The target is an ABC transporter domain-containing protein from Gammaproteobacteria, and the binder is a 64-residue minibinder.

Target sequence: MDTLITLKNLNFRVDEKIIFEKLSLKIYLNRITEVRGNNGSGKSTLLKLLCEEITSESNTSSNHKNLEISYLGHKNALIEELTFKENFELNSIKIDKSLSEDLGVFSLRNHKINNLSFGEKRKIALLRVFQSSRKIWVLDEPFAGLDETSIEMVKKILFQHLSNQGTIITSNHQEKITESLKIDLGDKNG

Starting binder sequence: MKKKIIKELKKALKEEGYYDEDDDDEIEEIVEDFLEHNRGLSYETRFKRLLKIFLFLLKKRKKK

Structure prediction before any mutation:
């Protein structure tokens, strides 16, 4: 297995709260890695730190230069006043009809984001990642707010990405992802 | 980077006639979300895309 990144004895604080103390882990290419832990255990923080380390040119833990990631946090990062189509146009993305139909959102392309349900917004935000052409996807709770049919479709897309030499790092506490690597953040100081 | 890009963005919007201090909270929020979700881009690319977003949004609001 080829290593994407290695963290050795990472210490991290937000204000005076210790989030991580001497955290060591490895992330491997061409795998799905799940970051697990209770809410407040630092899952989102770790995902963001990994994004910074993966894209840093000063990181010597990987010989893979010019790595690009697609990140989806707990916010959908959609401009609420604009339509689905306008959000994509401003990022120079043409909505993929087939993929957006698979997610059940193609018909919503001319609706303003603020008129959509949480699950619809989440699927549109996921579509931005899926259409990014980037090999590394970092997804914070990607299944949150989705119905069962949408969850299964998202899983299918994740496995298709993996089969196309992609890499996925995700937080997920409820869904089973077959053959994923797991990082458990359990309880720590603070 | 966030503070620098916001400062320059406000300056460019003022030169185009679209800056209003009442938009400061929204500018900060959109910039923060953009930077979080668009990693690995050069400073120039980030600035150009953010300016395009705000000009589109603000021009749309003022259209009569």
């Amino acid at each position: 297995m080829d290593t994407l990144i290695t963290l050795k004895n990472l210490n991290f604080r937000v204000d005076e709260k210790i989030i991580f103390e001497k955290l060591s882990l490895k992330i491997y290419l061409n795998r799905i890695t799940e970051v697990r832990g209770n809410n407040g255990s630092g899952k989102s923080t770790l995902l963001k730190l990994l994004c910074e380390e993966i894209t840093s040119e000063s990181n010597t833990s990987s010989n893979h230069k010019n790595l690009e990631i697609s990140y989806l946090g707990h916010k959908n990062a959609l401009i609420e006043e604009l339509t689905f189509k306008e959000n994509f146009e401003l990022n120079s993305i043409k909505i993929d009809k087939s993929l957006s139909e698979d997610l059940g959102v193609f018909s919503l392309r001319n609706h303003k984001i603020n008129n959509l349900s949480f699950g619809e917004k989440r699927k549109i935000a996921l579509l931005r990642v899926f259409q990014s052409s980037r090999k590394i996807w970092v997804l914070d709770e990607p299944f949150a707010g989705l119905d069962e049919t949408s969850i299964e479709m998202v899983k299918k897309i994740l496995f298709q990405h993996l089969s196309n030499q992609g890499t996925i790092i995700t937080s997920n506490h409820q869904e089973k992802i077959t053959e994923s690597l797991k990082i458990d953040l359990g309880d720590k100081n603070g | 980077m966030k503070k620098k890009i916001i400062k320059e963005l406000k300056k460019a919007l003022k030169e185009e006639g679209y800056y209003d201090e009442d938009d400061d909270d929204e500018i900060e929020e959109i910039v923060e979300d953009f930077l979080e979700h668009n990693r690995g881009l050069s400073y120039e690319t980030r600035f150009k895309r953010l300016l395009k977003i705000f000009l589109f949004l603000l021009k749309k609001r003022k259209k009569k």

The structures described here, and every verdict on binding drawn from them, were computed; nothing was measured at the bench.

Trial 1 introduced R39T/K60Y into the starting sequence, and the variant should, by prediction, bind the target less tightly than the parent sequence. In the parent, the binder's loop residue Arg39 packed on the target's Cys51 and Ile69 and formed a salt bridge with its Glu52, while Lys60, on the binder's third helix, paired with the target's Glu86. Thr39 instead hydrogen-bonded to the target's Arg134 and to the backbone of Ile69, and Tyr60 hydrogen-bonded to Lys112. The likely cost was the loss of two pairings of opposite charge. The parent sequence was retained.

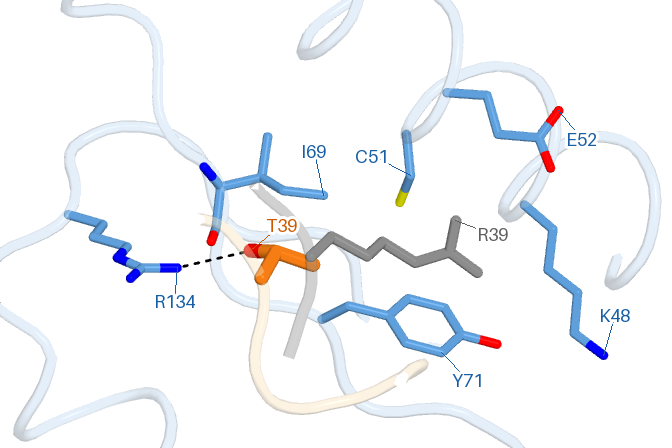
Close-up of R39T, with the old side chain in gray, the new one in orange and target residues, among them Cys51, Glu52, Ile69 and Arg134, in blue. Here and below, any dashes link polar atoms that lie close in one sampled model; the discussion ignores those that don't recur across predictions.

Trial 2 combined F56Y/L57F, two neighboring substitutions on the third helix. Predicted engagement of the target by this variant waned. Phe56 had packed on the target's Leu82, Glu86 and Leu90; Tyr56 kept the two leucines and exchanged its packing on Glu86 for a hydrogen bond. Phe57 held Leu57's contacts with the target's Glu81 and Leu82 and added Ile79. Since little was lost, the contacts do not readily explain the result, though the larger Phe57 may have fitted poorly. The parent sequence stayed in place.

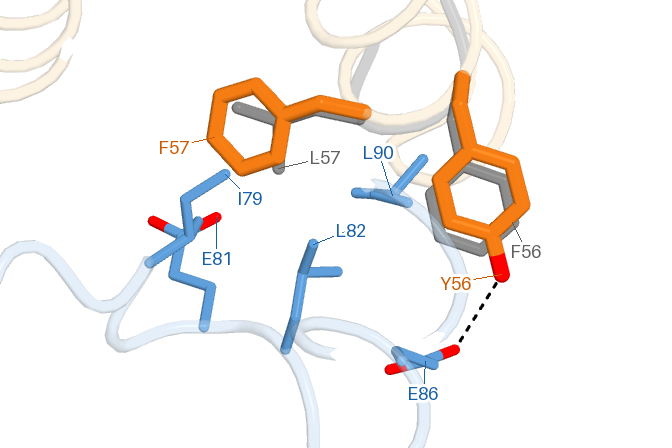
Close-up of F56Y/L57F beside the target's Ile79, Glu81, Leu82, Glu86 and Leu90.

Trial 3 tested H37A/R49A. In the presence of H37A/R49A, binding to the target appears greatly diminished in the model. His37, at the end of the second helix, had packed on the target's Tyr71, Leu72 and Ala77 and hydrogen-bonded to the backbone of Gly73 and Lys75; Ala37 made only slight contact. Arg49, on the third helix, had hydrogen-bonded to the target's Asn91, and Ala49 reached nothing. The binder's Arg39 gained packing on the target's Lys48 and Tyr71. Losing two polar side chains at once may account for the decline, but the trial cannot apportion it. Neither substitution was kept.

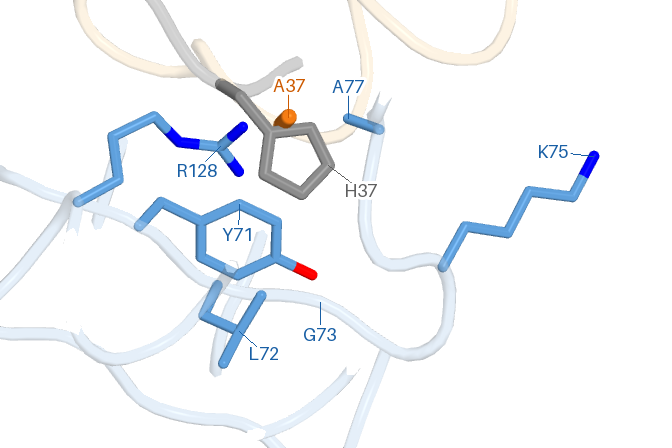
Close-up of H37A near the target's Tyr71, Leu72, Gly73, Lys75, Ala77 and Arg128.

Trial 4 paired D33V/R49N, and the variant should, by prediction, bind the target less tightly than the parent sequence. Asp33, on the second helix, had formed a salt bridge with the target's Lys75 and packed on Ala77. Val33 packed on both residues but had no charge to offer the lysine, a probable part of the loss. Asn49 did not replace Arg49's hydrogen bond to the target's Asn91. Nearby, the binder's Phe34 gained packing on the target's Ala77 and Ile79, while His37 lost its packing on Tyr71 and its hydrogen bonds. The parent sequence was unchanged.

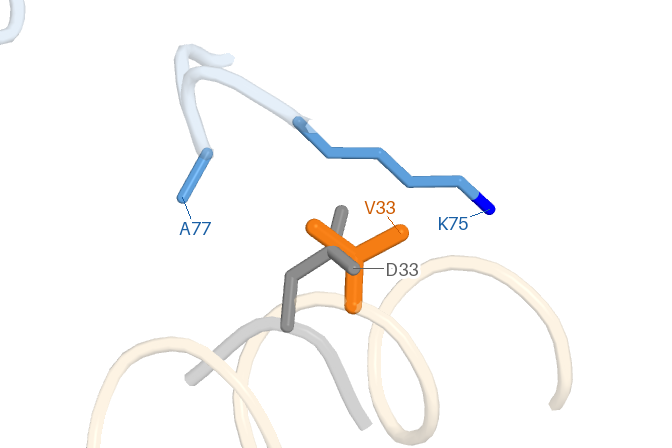
Close-up of D33V against the target's Lys75 and Ala77.

Trial 5 brought together R49M/F56N, and predicted engagement of the target by the variant waned severely. Met49 made only slight contact with the target's Asn91 and Arg134. Asn56 hydrogen-bonded to the backbone of the target's Glu89 and Leu90 and still packed on Leu90, but it gave up Phe56's contacts with Leu82 and Glu86. New packing by the binder's Arg39 and Leu41 did not compensate. A small polar side chain probably covers this greasy patch less well than an aromatic ring. The variant was set aside.

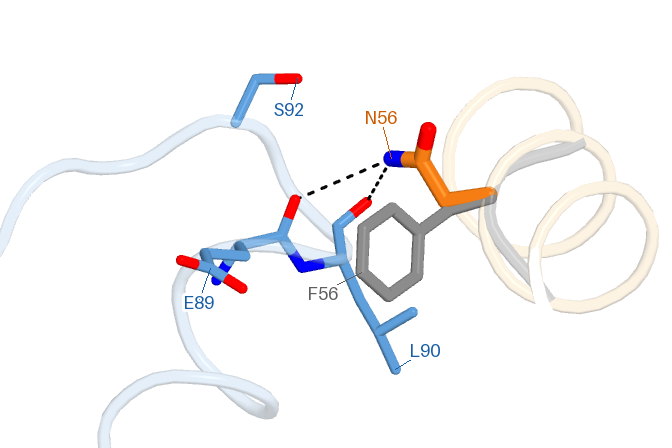
Close-up of F56N by the target's Glu89, Leu90 and Ser92, with the old binder laid onto the new pose.

Trial 6 examined F56L/R61H. In the presence of F56L/R61H, binding to the target appears greatly diminished in the model. The parent's Phe56 packed on the target's Leu82, Glu86 and Leu90, and Arg61, near the end of the third helix, packed on Glu81 and formed a salt bridge with it. The prediction did not settle on a reliable placement for the variant, so its new contacts cannot be read. The joint loss of an aromatic ring and of arginine's full positive charge may have contributed. The parent sequence again stood.

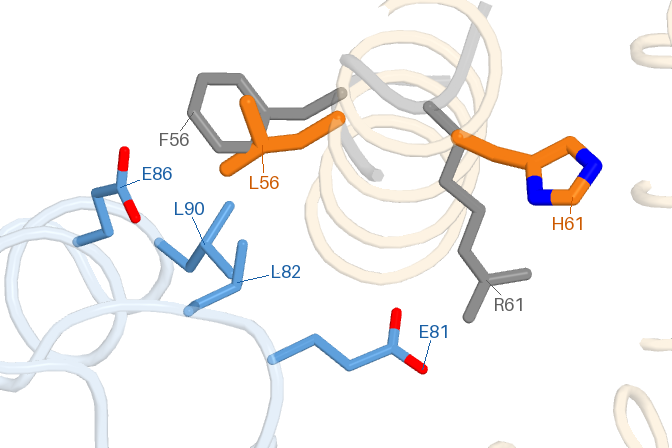
Close-up of F56L/R61H around the target's Glu81, Leu82, Glu86 and Leu90.

Trial 7 joined E36Q/F56Y, and this variant should, by prediction, bind the target more tightly than the parent sequence. Glu36, on the second helix, had formed a salt bridge with the target's Lys48 and packed on Tyr71; Gln36 kept only the packing. Tyr56 retained all of Phe56's packing on the target's Leu82, Glu86 and Leu90 and added a hydrogen bond to Glu86. The binder's Glu29 also gained a salt bridge with Lys75. Tyrosine's combination of ring and hydroxyl is a plausible source of the gain, although E36Q was not tested apart from it. Both substitutions were carried forward into a new parent sequence.

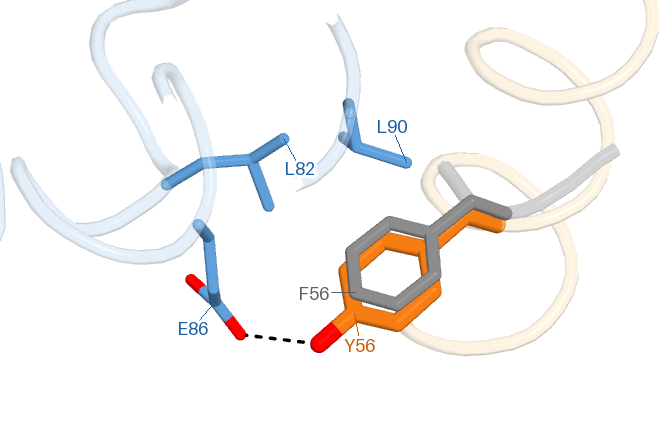
Close-up of F56Y with the target's Leu82, Glu86 and Leu90.

Trial 8 placed E26V/D33Q in the new parent, and predicted engagement of the target by the variant waned severely. Glu26, on the second helix, had lain close to the target's Glu81, a like charge, while Asp33 paired with Lys75 and packed on Ala77. No dependable placement emerged for the variant, so its contacts are unknown. Glutamine's lack of charge opposite Lys75 may have mattered, whereas removing the apparent repulsion at position 26 brought no visible rescue. The substitutions were dropped.

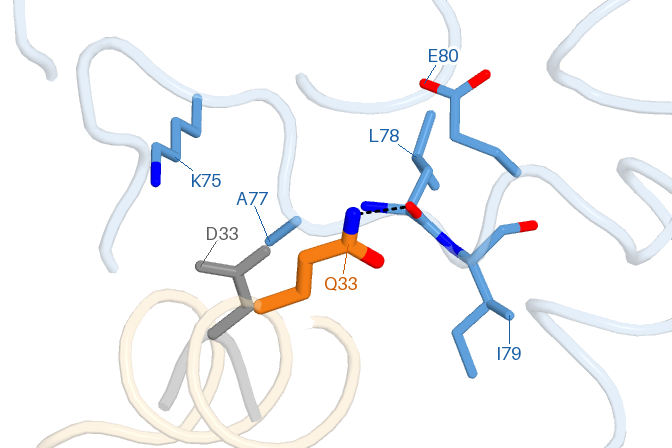
Close-up of D33Q near the target's Lys75, Ala77, Leu78, Ile79 and Glu80.

Trial 9 carried E29R/Y56M. In the presence of E29R/Y56M, binding to the target appears greatly diminished in the model. Glu29 had formed a salt bridge with the target's Lys75; Arg29 made no steady contact, as might be expected of two positive charges. Met56 still packed on the target's Glu86 and Leu90 but lost Tyr56's packing on Leu82 and its hydrogen bond to Glu86. The binder's Lys60 gained packing on Leu82, while Leu57 lost its contact with Ile79. The two effects remain entangled, and the parent sequence was kept.

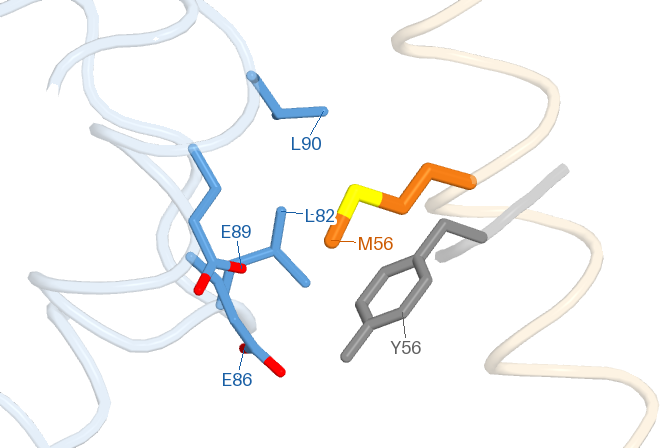
Close-up of Y56M beside the target's Leu82, Glu86, Glu89 and Leu90.

Trial 10 tried E26A/L57N, and the variant should, by prediction, bind the target far less tightly than the parent sequence. Ala26 made no steady contact. Leu57 had packed on the target's Ile79, Glu81 and Leu82, whereas Asn57 made only slight contact with Leu82. The binder shifted as a whole, and both Glu29 and Asp33 lost their salt bridges with the target's Lys75. Exchanging a nonpolar side chain for a polar one at position 57 probably weakened the predicted packing. The parent sequence did not change.

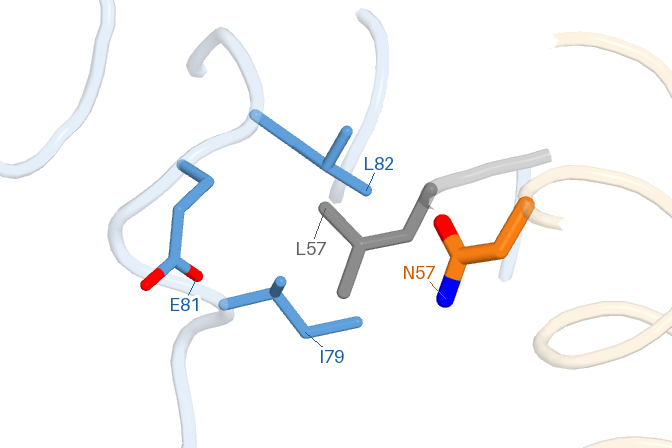
Close-up of L57N against the target's Ile79, Glu81 and Leu82.

Trial 11 coupled I53Q/R61Y, both on the third helix, and predicted engagement of the target by the variant waned severely. Ile53 had made light contact with the target's Ile79, Leu90 and Asn91, while Arg61 packed on Glu81 and formed a salt bridge with it. The variant could not be placed with any assurance, so what Gln53 and Tyr61 touched is unknown. Loss of the positive charge facing Glu81 is one possible reason. Neither substitution was retained.

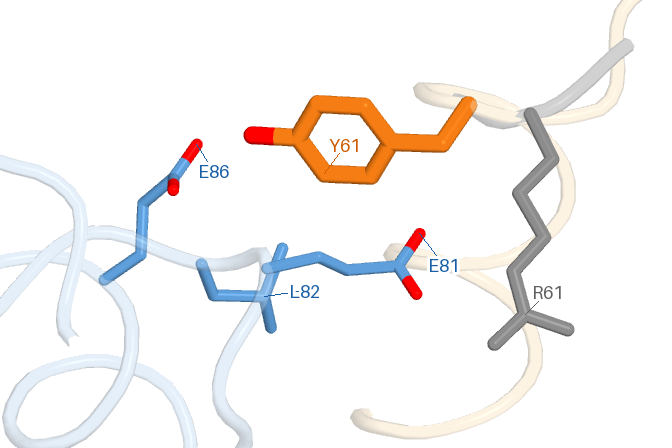
Close-up of R61Y near the target's Glu81, Leu82 and Glu86, with the variant laid onto the earlier design's pose.

Trial 12 returned to position 37 with H37A/R46Y. In the presence of H37A/R46Y, binding to the target appears enhanced in the model. Ala37 lost His37's packing on the target's Tyr71, Leu72 and Ala77 and its hydrogen bond to the Gly73 backbone, but formed a backbone-to-backbone hydrogen bond with Tyr71. Position 46, on the third helix, touched nothing before or after. The binder's Asn38 now packed on and hydrogen-bonded to the target's Arg134, and Arg39 gained a backbone-to-backbone hydrogen bond with Ile69. Alanine's small size may have allowed this closer backbone contact, which had not appeared with H37A in trial 3. Both substitutions entered the parent sequence.

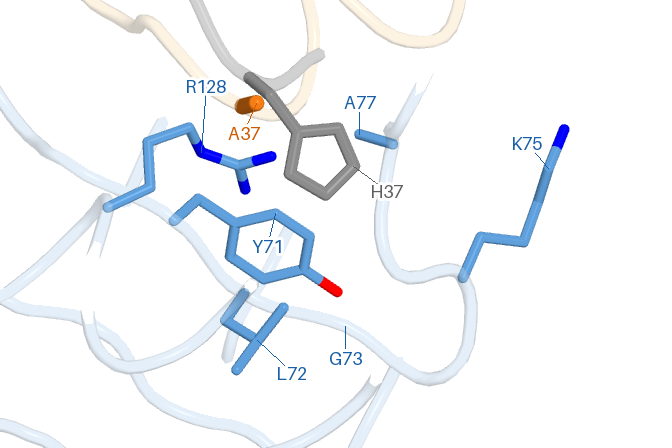
Close-up of H37A by the target's Tyr71, Leu72, Gly73, Lys75, Ala77 and Arg128.

Trial 13 made the conservative pair L35I/L57I, and the variant should, by prediction, bind the target about as well as the parent sequence. Position 35, on the second helix, had no steady contact with either side chain. At position 57, packing moved from the target's Glu81 and Leu82 to Ile79. Isoleucine is as nonpolar as leucine and similar in size, which probably explains the small effect. With no gain to keep, the parent sequence remained as it was.

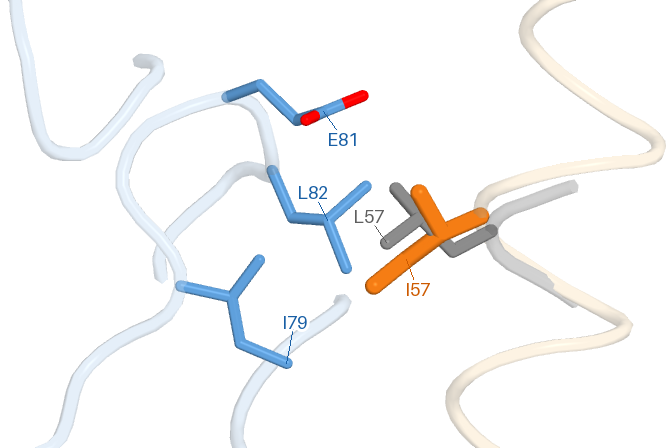
Close-up of L57I with the target's Ile79, Glu81 and Leu82.

Trial 14 altered F34L/N38A, and predicted engagement of the target by the variant waned severely. Phe34, on the second helix, had made only light contact with the target's Asn91, whereas Asn38, in the following loop, packed on Arg134 and hydrogen-bonded to it. The model gave no trustworthy placement for the variant. Alanine cannot supply asparagine's side-chain hydrogen bond, a possible factor, but the share due to F34L is unknown. The parent sequence was preserved.

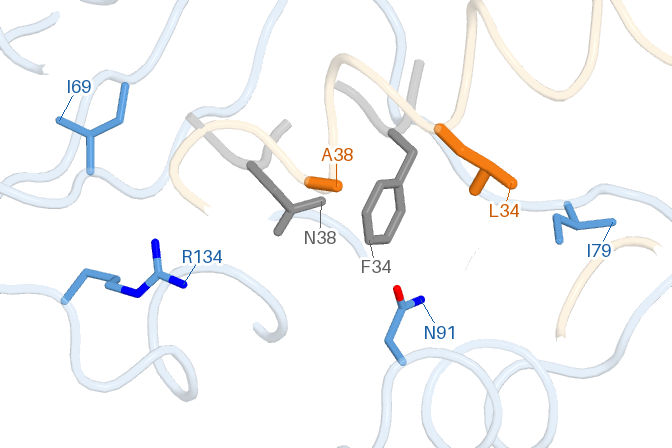
Close-up of F34L/N38A around the target's Ile69, Ile79, Asn91 and Arg134.

Trial 15 installed G40T/K52Y. In the presence of G40T/K52Y, binding to the target appears greatly diminished in the model. Gly40, in the loop, had lightly touched the target's Thr55, Leu67 and Glu68; Thr40 packed on Thr55. Tyr52, on the third helix, packed on the target's Leu90 just as Lys52 had. Yet Ala37 lost its backbone hydrogen bond with Tyr71, and Asn38 lost both contacts with Arg134. The bulkier residue at position 40 may have disturbed the loop. The variant was not adopted.

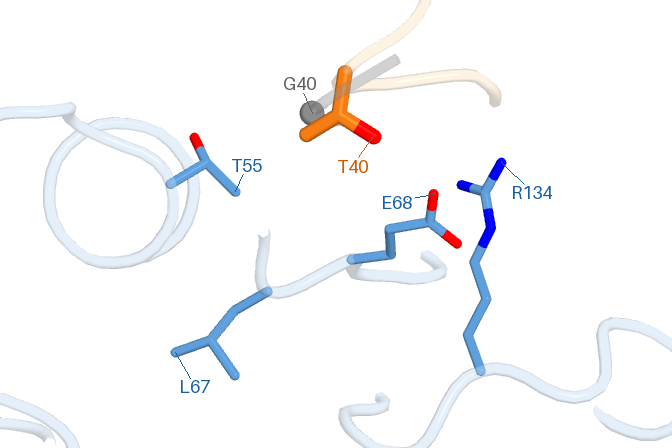
Close-up of G40T near the target's Thr55, Leu67, Glu68 and Arg134.

Trial 16 tested S42K/K64Q, and the variant should, by prediction, bind the target more tightly than the parent sequence. Position 42, in the loop, had no steady contact with either residue. Lys64, at the binder's C-terminus, had lain close to the target's Lys112, and Gln64 made no steady contact. Relief of that like-charge proximity may have helped, but the contacts offer no fuller account, and S42K cannot be excluded as a contributor. Both substitutions joined the parent sequence.

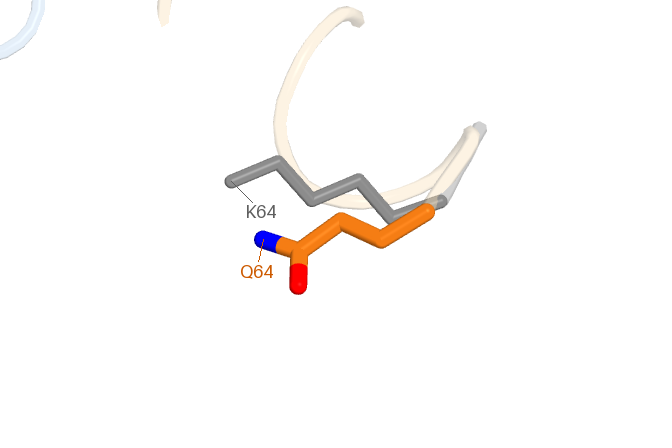
Close-up of K64Q, where no target residue lies near enough to be drawn.

Trial 17 combined D33T/K60F, and predicted engagement of the target by the variant waned severely. Thr33 kept Asp33's packing on the target's Ala77 but lost the salt bridge with Lys75. Phe60 packed on the target's Leu82 but lost Lys60's salt bridge with Glu86. Giving up two charge pairs together is the probable reason, in keeping with the earlier losses at both positions. The parent sequence was maintained.

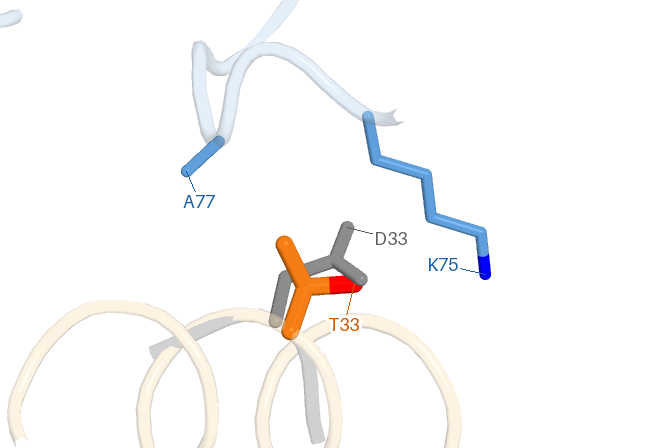
Close-up of D33T against the target's Lys75 and Ala77.

Trial 18 introduced D33R/I53K. In the presence of D33R/I53K, binding to the target appears greatly diminished in the model. Asp33 had paired with the target's Lys75 and packed on Ala77, and Ile53 had packed on Leu90. No reliable placement was obtained for the variant. Arg33 would bring a positive charge toward Lys75, a likely source of repulsion, though I53K may also have contributed. The substitutions were rejected.

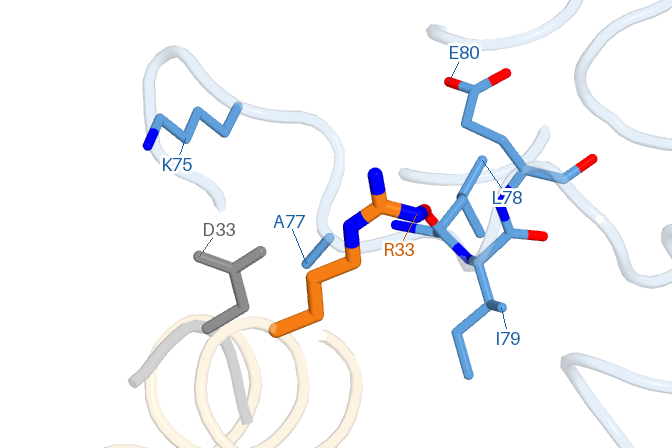
Close-up of D33R beside the target's Lys75, Ala77, Leu78, Ile79 and Glu80.

The best design was therefore the parent sequence established in trial 16, which carries E36Q, H37A, S42K, R46Y, F56Y and K64Q and is predicted to bind far more tightly than the starting sequence.

Final binder sequence: MKKKIIKELKKALKEEGYYDEDDDDEIEEIVEDFLQANRGLKYETYFKRLLKIFLYLLKKRKKQ

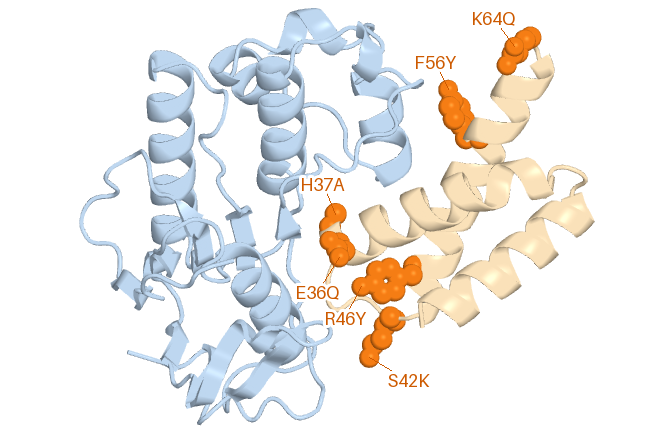
The whole final complex, with the target in pale blue, the binder in pale orange and the side chains that differ from the start as orange spheres.

The predictions favor a binder that matches this target's charges around a nonpolar center. On the second helix, acidic residues at positions 29 and 33 suit the target's Lys75; all four replacements of Asp33 accompanied predicted losses, even where packing on Ala77 survived. On the third helix, basic residues at 60 and 61 suit Glu86 and Glu81, and no uncharged replacement fared well. Between these charges, position 56 favors an aromatic side chain, with tyrosine adding a hydrogen bond to Glu86; leucine, methionine and asparagine all appeared in weaker predicted variants. Position 57 favors a nonpolar residue of moderate size, leucine or isoleucine, and Ile53 is best left nonpolar.

The connecting loop seems to work largely through its backbone and through Asn38 and Arg39, so Gly40 is prudently left alone. Not every charge deserves protection: the pairing of Glu36 with Lys48 proved dispensable alongside F56Y. Alanine at position 37 accompanied both a large predicted loss and a predicted gain, so its value may depend on its surroundings or its partners. Things to avoid are positive charge facing Lys75, loss of positive charge facing Glu81 and Glu86, and polar replacements within the nonpolar center. Because the substitutions were always made in pairs, these remain preferences suggested by the models, not effects proven for single residues.